# Reading a minibinder interface on a dehydratase

The surface this binder covers is mostly β-strand, with a few adjoining loops, on a dehydratase from Eubacteriales. It mixes exposed isoleucines and tyrosines with charged side chains, and a 72-residue minibinder lays two helices across it.

Target sequence: MNHFKFEDIKIGDEVEFSYEITEDKMNKFRDITGDINYLHNDAEYANKKGYPERVVYGMLTSSFLSTLAGVYMPGEYSLIHSVEINYIKPVFLSSSPLKIKAKVIEKEERFKQIELKYYITDKEDKKVCRGNMKIGFIKEE

Starting binder: GEKERRARLAERLYPLMNRLTAREDALYEKLFALRRAGAPRRAKERVRRQIRRTDRQWHRAFARSVAAVTGN

The two are predicted to dock like this:
Amino acid sequence: MNHFKFEDIKIGDEVEFSYEITEDKMNKFRDITGDINYLHNDAEYANKKGYPERVVYGMLTSSFLSTLAGVYMPGEYSLIHSVEINYIKPVFLSSSPLKIKAKVIEKEERFKQIELKYYITDKEDKKVCRGNMKIGFIKEE
Amino acid sequence: GEKERRARLAERLYPLMNRLTAREDALYEKLFALRRAGAPRRAKERVRRQIRRTDRQWHRAFARSVAAVTGN
């Protein structure tokens, strides 16, 4: 877990990490959210809709933006203010591993906020998600 | 049929979106370089306008790609 303070961060700083979407994570996301939609839970239904597999929840794919902010950039002191998410392509279990790559594109000095531009790519390096995050910092003692 | 038309449209739009993303990334690098060099405000603002224009183009292409997928 990183510990960058606002003053430690430079515009242009980059961070990236990889993660897996597994069947277990799909089941846990369903149990947490109650999203029982057949598109995510029934392979035959997904096949009839023209997908090769069950479709991964878009919000499970992007849920790792929480890890981006809370672990990597800035890490410990982060407080997410806003997130923009664009789901470009469907994701499947076979799309793993996924990768988040982000860059600091702005710093707002008035209320100590950074802005990240990010992409999520699949194992073939195809973009599946993109957007921006605005992240503040919890008060220091 | 309809499904085939939607698939062909989506195939054309993804490469455009990727090109616009790469262009936007390059414009940010140019902006950061100008900032490090202490470039005039006008030069930095010109690049910011190009970024905003490229971002609008990306979102327009994205909206078309969504319509192609969901245009049942």

All structures and effects on binding described here come from computation, and none has been measured. Each round makes substitutions in the parent, the best binder so far, and is compared with it.

## The middle of helix 1 and the ends of the interface

Round 1, E24K, is predicted to be strongly deleterious. In the parent, binder E24 lies against target K117 and forms salt bridges with both K117 and R130. The variant has no reliable bound pose, plausibly because lysine brings a positive charge to two others.

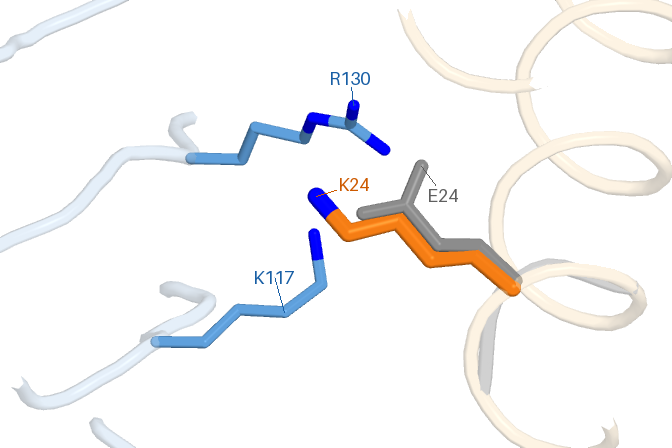
E24K, laid onto the parent's pose, near target K117 and R130, with the old side chain gray, the new one orange and target residues blue. Throughout, dashed lines are the polar contacts of just the one model drawn; the discussion ignores those that don't recur across predictions.

Round 2, R36K+F62K, is expected to reduce affinity sharply. Binder R36 has no steady target contact, whereas F62 rests on target N86 and Y87. The variant cannot be placed confidently. Losing the aromatic ring is the likelier cause, but the pair is not separated.

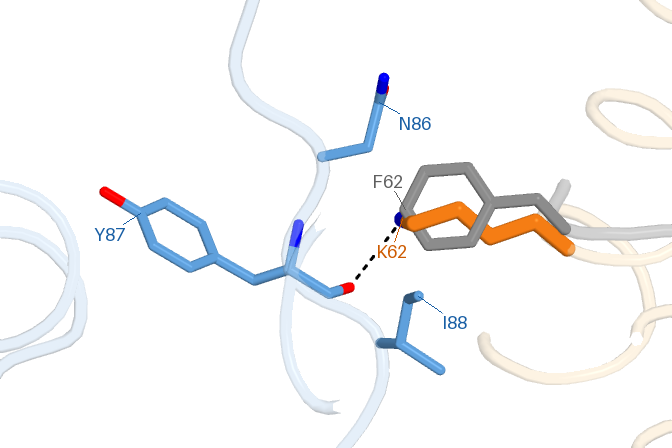
F62K with target N86, Y87 and I88.

With F32W in round 3, predicted affinity decreases. Tryptophan touches the same target residues as phenylalanine (I11, G12, K103 and I105), but binder T21 loses its packing against target K127. The larger ring may shift the helix without reaching anything new.

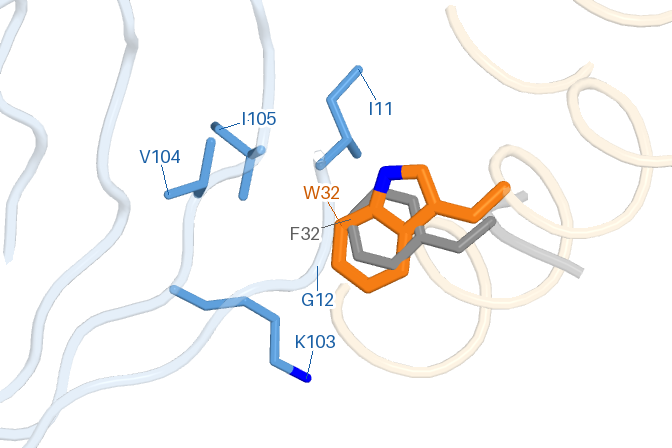
F32W with target I11, G12 and K103 to I105.

Round 4, H59R+S65Y, gives a predicted gain. At binder position 59, a hydrogen bond to target E84 becomes a salt bridge. Y65 packs on target I88, where serine had no steady contact, and binder Y14 gains a hydrogen bond to the backbone of target K127. Either substitution could be responsible, and both enter the parent.

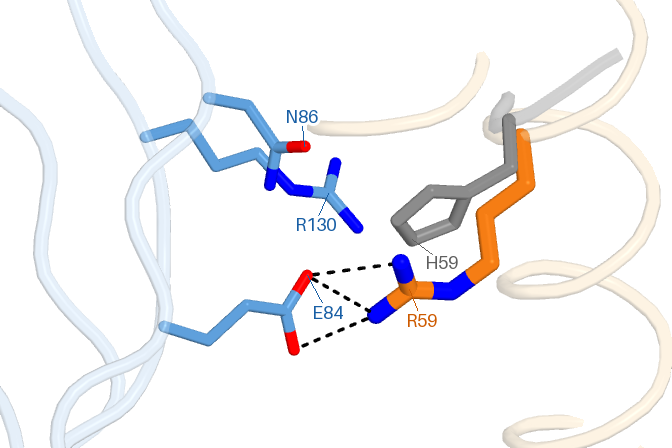
H59R with target E84, N86 and R130.

Round 5, T21N+Y28K, brings a large predicted loss. Binder T21 packs on target Y119 and K127 and hydrogen-bonds to R130, while binder Y28 covers target I105 and K117. No dependable pose remains. Trading a ring for a positive charge beside K117 looks costly, though asparagine may share the blame.

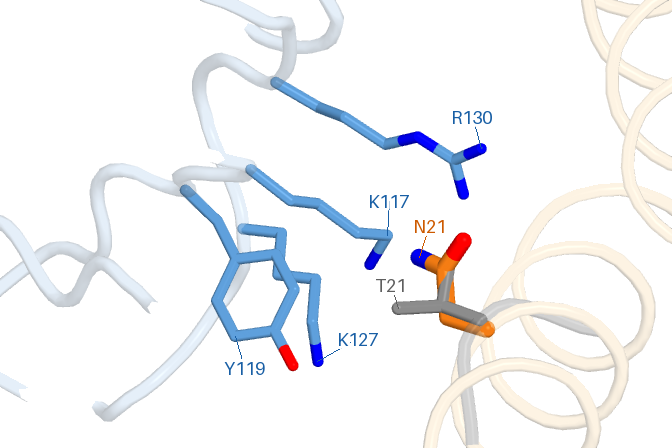
T21N, laid onto the parent's pose, with target K117, Y119, K127 and R130.

For N18H+Y65V in round 6, predicted affinity falls steeply. Binder N18 only grazes target K127, and Y65 lies on target I88. Valine may be too short to replace that packing, but with two substitutions and an uncertain pose, the cause stays open.

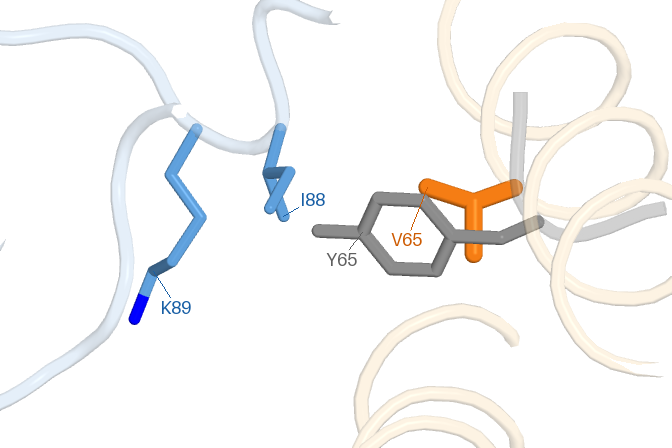
Y65V with target I88 and K89.

Round 7, F32Y, is predicted to be deleterious. Tyrosine keeps contact with target I11, G12 and K103 and adds a hydrogen bond to the V104 backbone. However, it leaves I105, and binder Y28 comes away from target K117. The new bond apparently does not repay the lost packing.

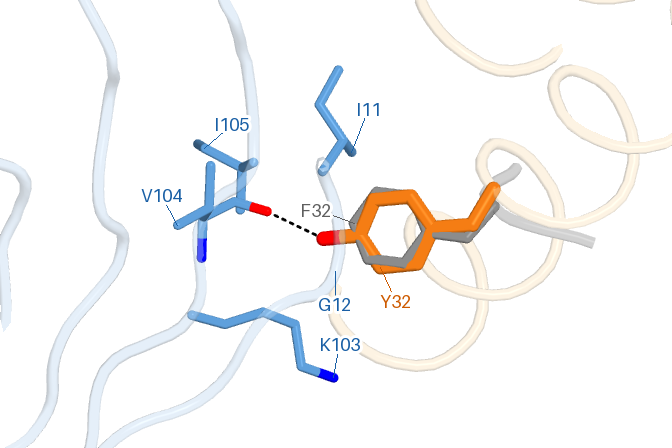
F32Y with target I11, G12 and K103 to I105.

## Helix 2's periphery and the target's basic patch

Round 8, E45Q+R60A, is predicted to be neutral. Neither binder position contacts the target steadily, before or after. A salt bridge appears between binder R48 and target E106 without evident benefit, and the parent stays.

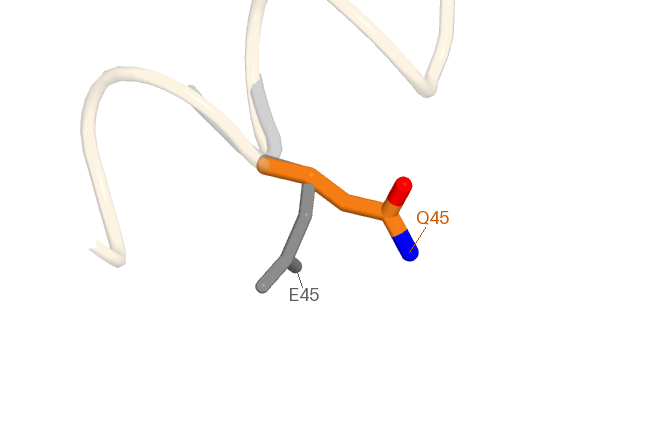
E45Q, with no target residue close enough to draw.

Round 9, E24I+D25Y, is expected to reduce affinity greatly. In this parent, binder E24 pairs with target R130, while binder D25 pairs with target K117 and both packs on and hydrogen-bonds to Y119. The variant has no trustworthy pose. Removing both acids probably leaves the basic patch short of partners.

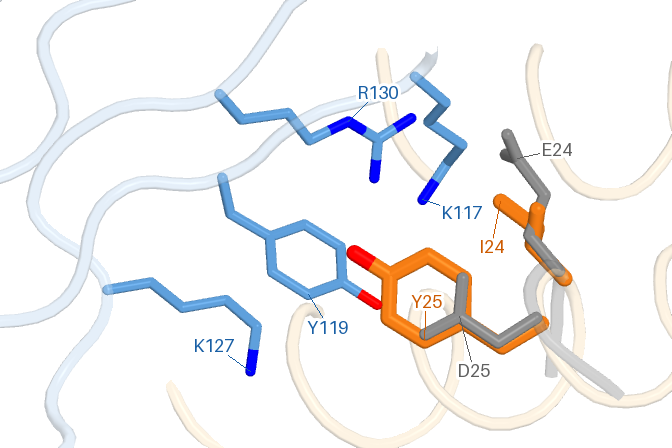
E24I+D25Y, laid onto the parent's pose, with target K117, Y119, K127 and R130.

Q57L in round 10 leaves predicted affinity essentially unchanged. Neither side chain makes a steady target contact, so the added hydrophobic surface seems to have nothing to cover. It is not kept.

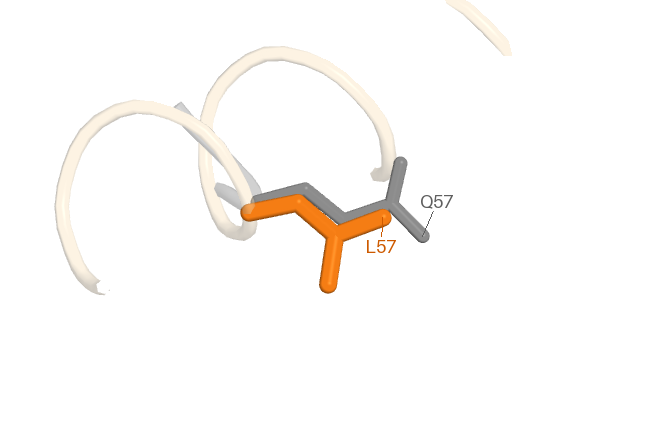
Q57L, with no target residue close enough to draw.

Round 11, E24P, produces a large predicted loss. The salt bridge to target R130 disappears, and binder T21 and D25 lose their contacts with target Y119. New bonds from binder T21 to target K117 and binder R35 to target E106 do not compensate. Proline can distort a helix, but every replacement at 24 also removes the negative charge, which is the likely common cause.

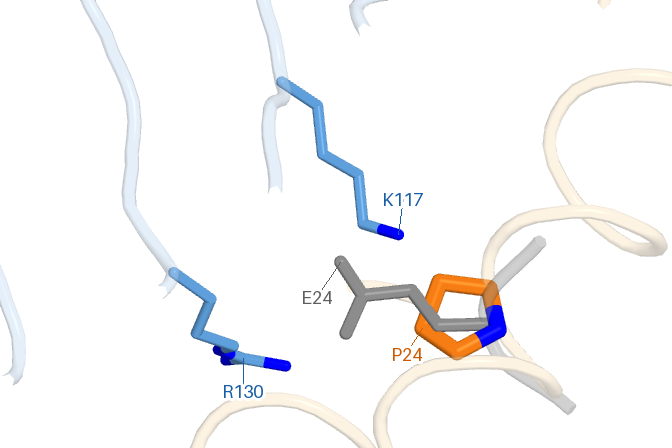
E24P with target K117 and R130.

## Around target K127, I105 and E84

Round 12, N18W, is expected to reduce affinity. Tryptophan turns a glancing contact with target K127 into real packing, but binder M17 leaves target I88 and binder D25 stops packing on target Y119. Making room for the ring may unsettle its neighbors.

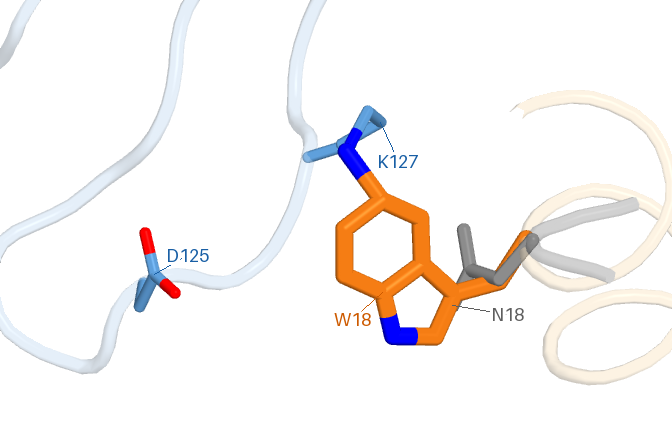
N18W with target D125 and K127.

With F32K in round 13, predicted affinity decreases. Lysine touches only target G12, giving up I11, K103 and I105. Phenylalanine thus outperforms a larger ring, a more polar ring and a flexible cation, suggesting that both shape and hydrophobicity matter here.

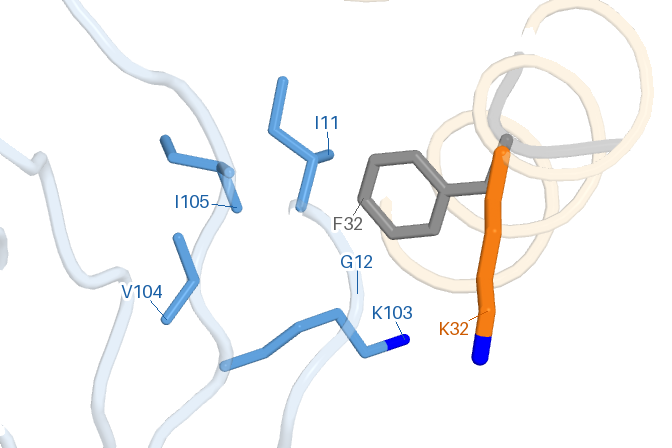
F32K with target I11, G12 and K103 to I105.

Round 14, R59K, is predicted to be strongly deleterious. The salt bridge to target E84 survives, yet binder Y14 and M17 lose their packing on target I88, and Y14 loses its bond to the target K127 backbone. Charge alone is evidently not enough, though the local contacts do not explain these distant changes.

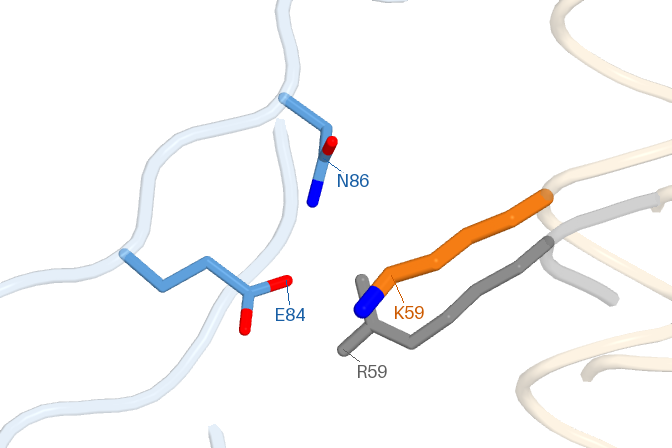
R59K with target E84 and N86.

For N18Q in round 15, predicted affinity drops sharply. Only the faint contact with target K127 is lost, which does not account for so large an effect.

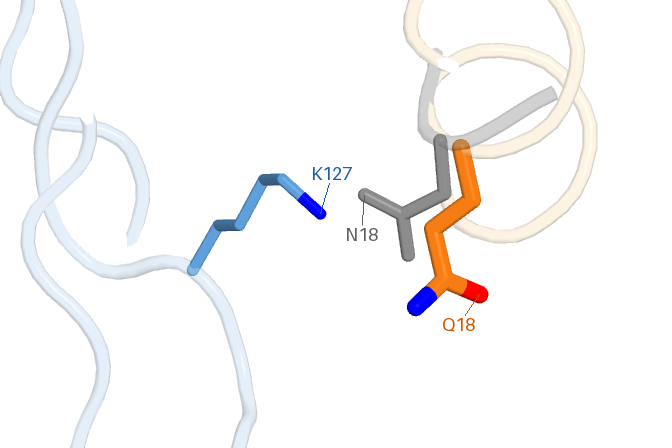
N18Q with target K127.

Round 16, T21D, is expected to enhance affinity greatly. Threonine packed on target K127 and hydrogen-bonded to R130; aspartate forms salt bridges with both and still lies against Y119. Binder Y28 loses its packing on target K117, but a compact acid between two positive charges seems to outweigh that. T21D joins the parent.

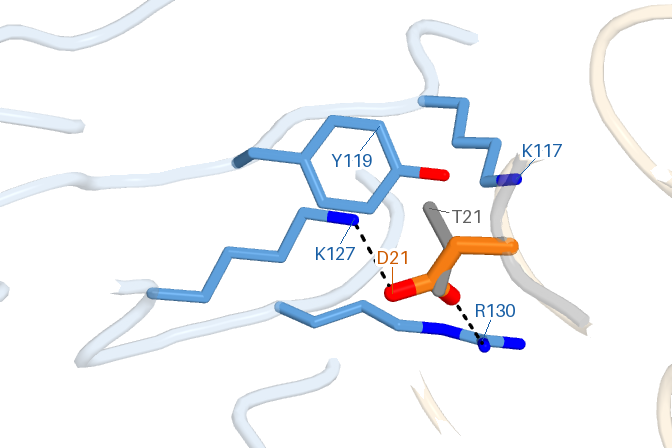
T21D with target K117, Y119, K127 and R130.

## The rim of the interface

Round 17, E45Q+R59H, is predicted to be neutral. Binder position 45 still has no steady target contact, and histidine at 59 returns to a hydrogen bond with target E84. The salt bridge therefore looks dispensable, which points to Y65 as the source of round 4's gain, although the background now differs. The parent is retained.

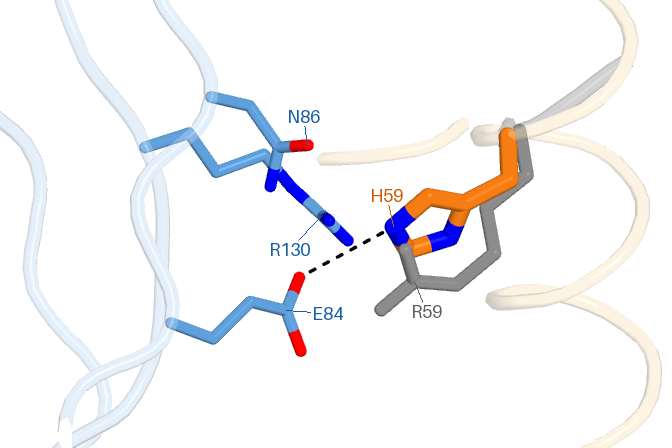
R59H with target E84, N86 and R130.

Round 18, Y14L+R35V, makes little difference to predicted affinity. Leucine only brushes target I88 and K89 and lacks tyrosine's bond to the K127 backbone. Valine still packs on target I11 but gives up arginine's salt bridge to E106. Elsewhere, binder D21 and R48 gain hydrogen bonds to target Y119 and the I105 backbone, binder D25 loses its bridge to target K117, and binder R59 nears the like-charged target R130. These changes may offset one another, and neither substitution is kept.

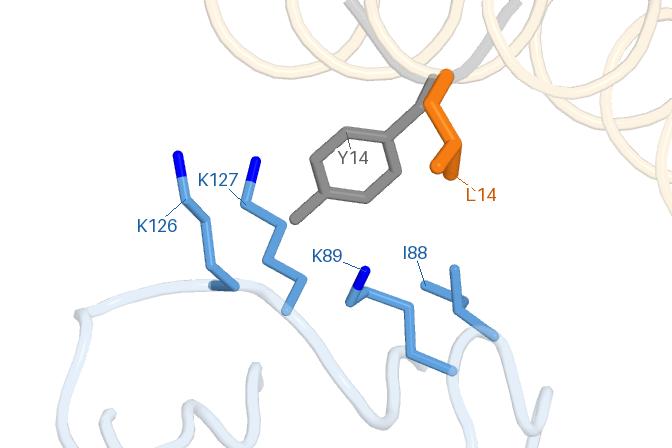
Y14L with target I88, K89, K126 and K127.

## The complete interface

The best design is the one from round 16, carrying T21D+H59R+S65Y. Its modelled interface is confident, and its predicted affinity is far above that of the starting binder.

Final binder: GEKERRARLAERLYPLMNRLDAREDALYEKLFALRRAGAPRRAKERVRRQIRRTDRQWRRAFARYVAAVTGN

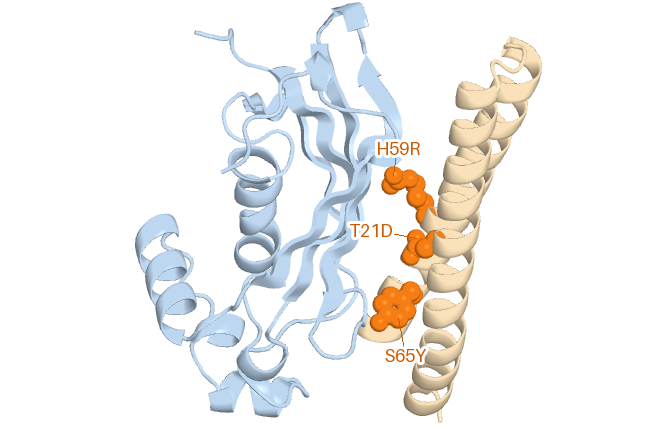
The final complex, with the target pale blue, the binder pale orange and side chains that differ from the start as orange spheres.

Above all, the predictions favor acids facing the target's basic patch of K117, K127 and R130. Binder D21 and E24 have the most direct support, with D25 and D55 completing the network.

They also favor nonpolar packing on both sides of that patch. On one side, binder F32 covers target I11, G12, K103 and I105, with Y28 alongside. On the other, binder M17, W58, F62 and Y65 gather around target I88. The evidence for Y28, F62 and Y65 comes only from paired substitutions, and M17, D55 and W58 are untested.

Binder position 59 accepts arginine or histidine opposite target E84, and position 18 does best as asparagine. Positions 14, 35, 45, 57 and 60 tolerate the substitutions tried. The predictions argue against losing the acid at 24, placing lysine at 59, replacing phenylalanine at 32, and adding bulk that displaces existing packing.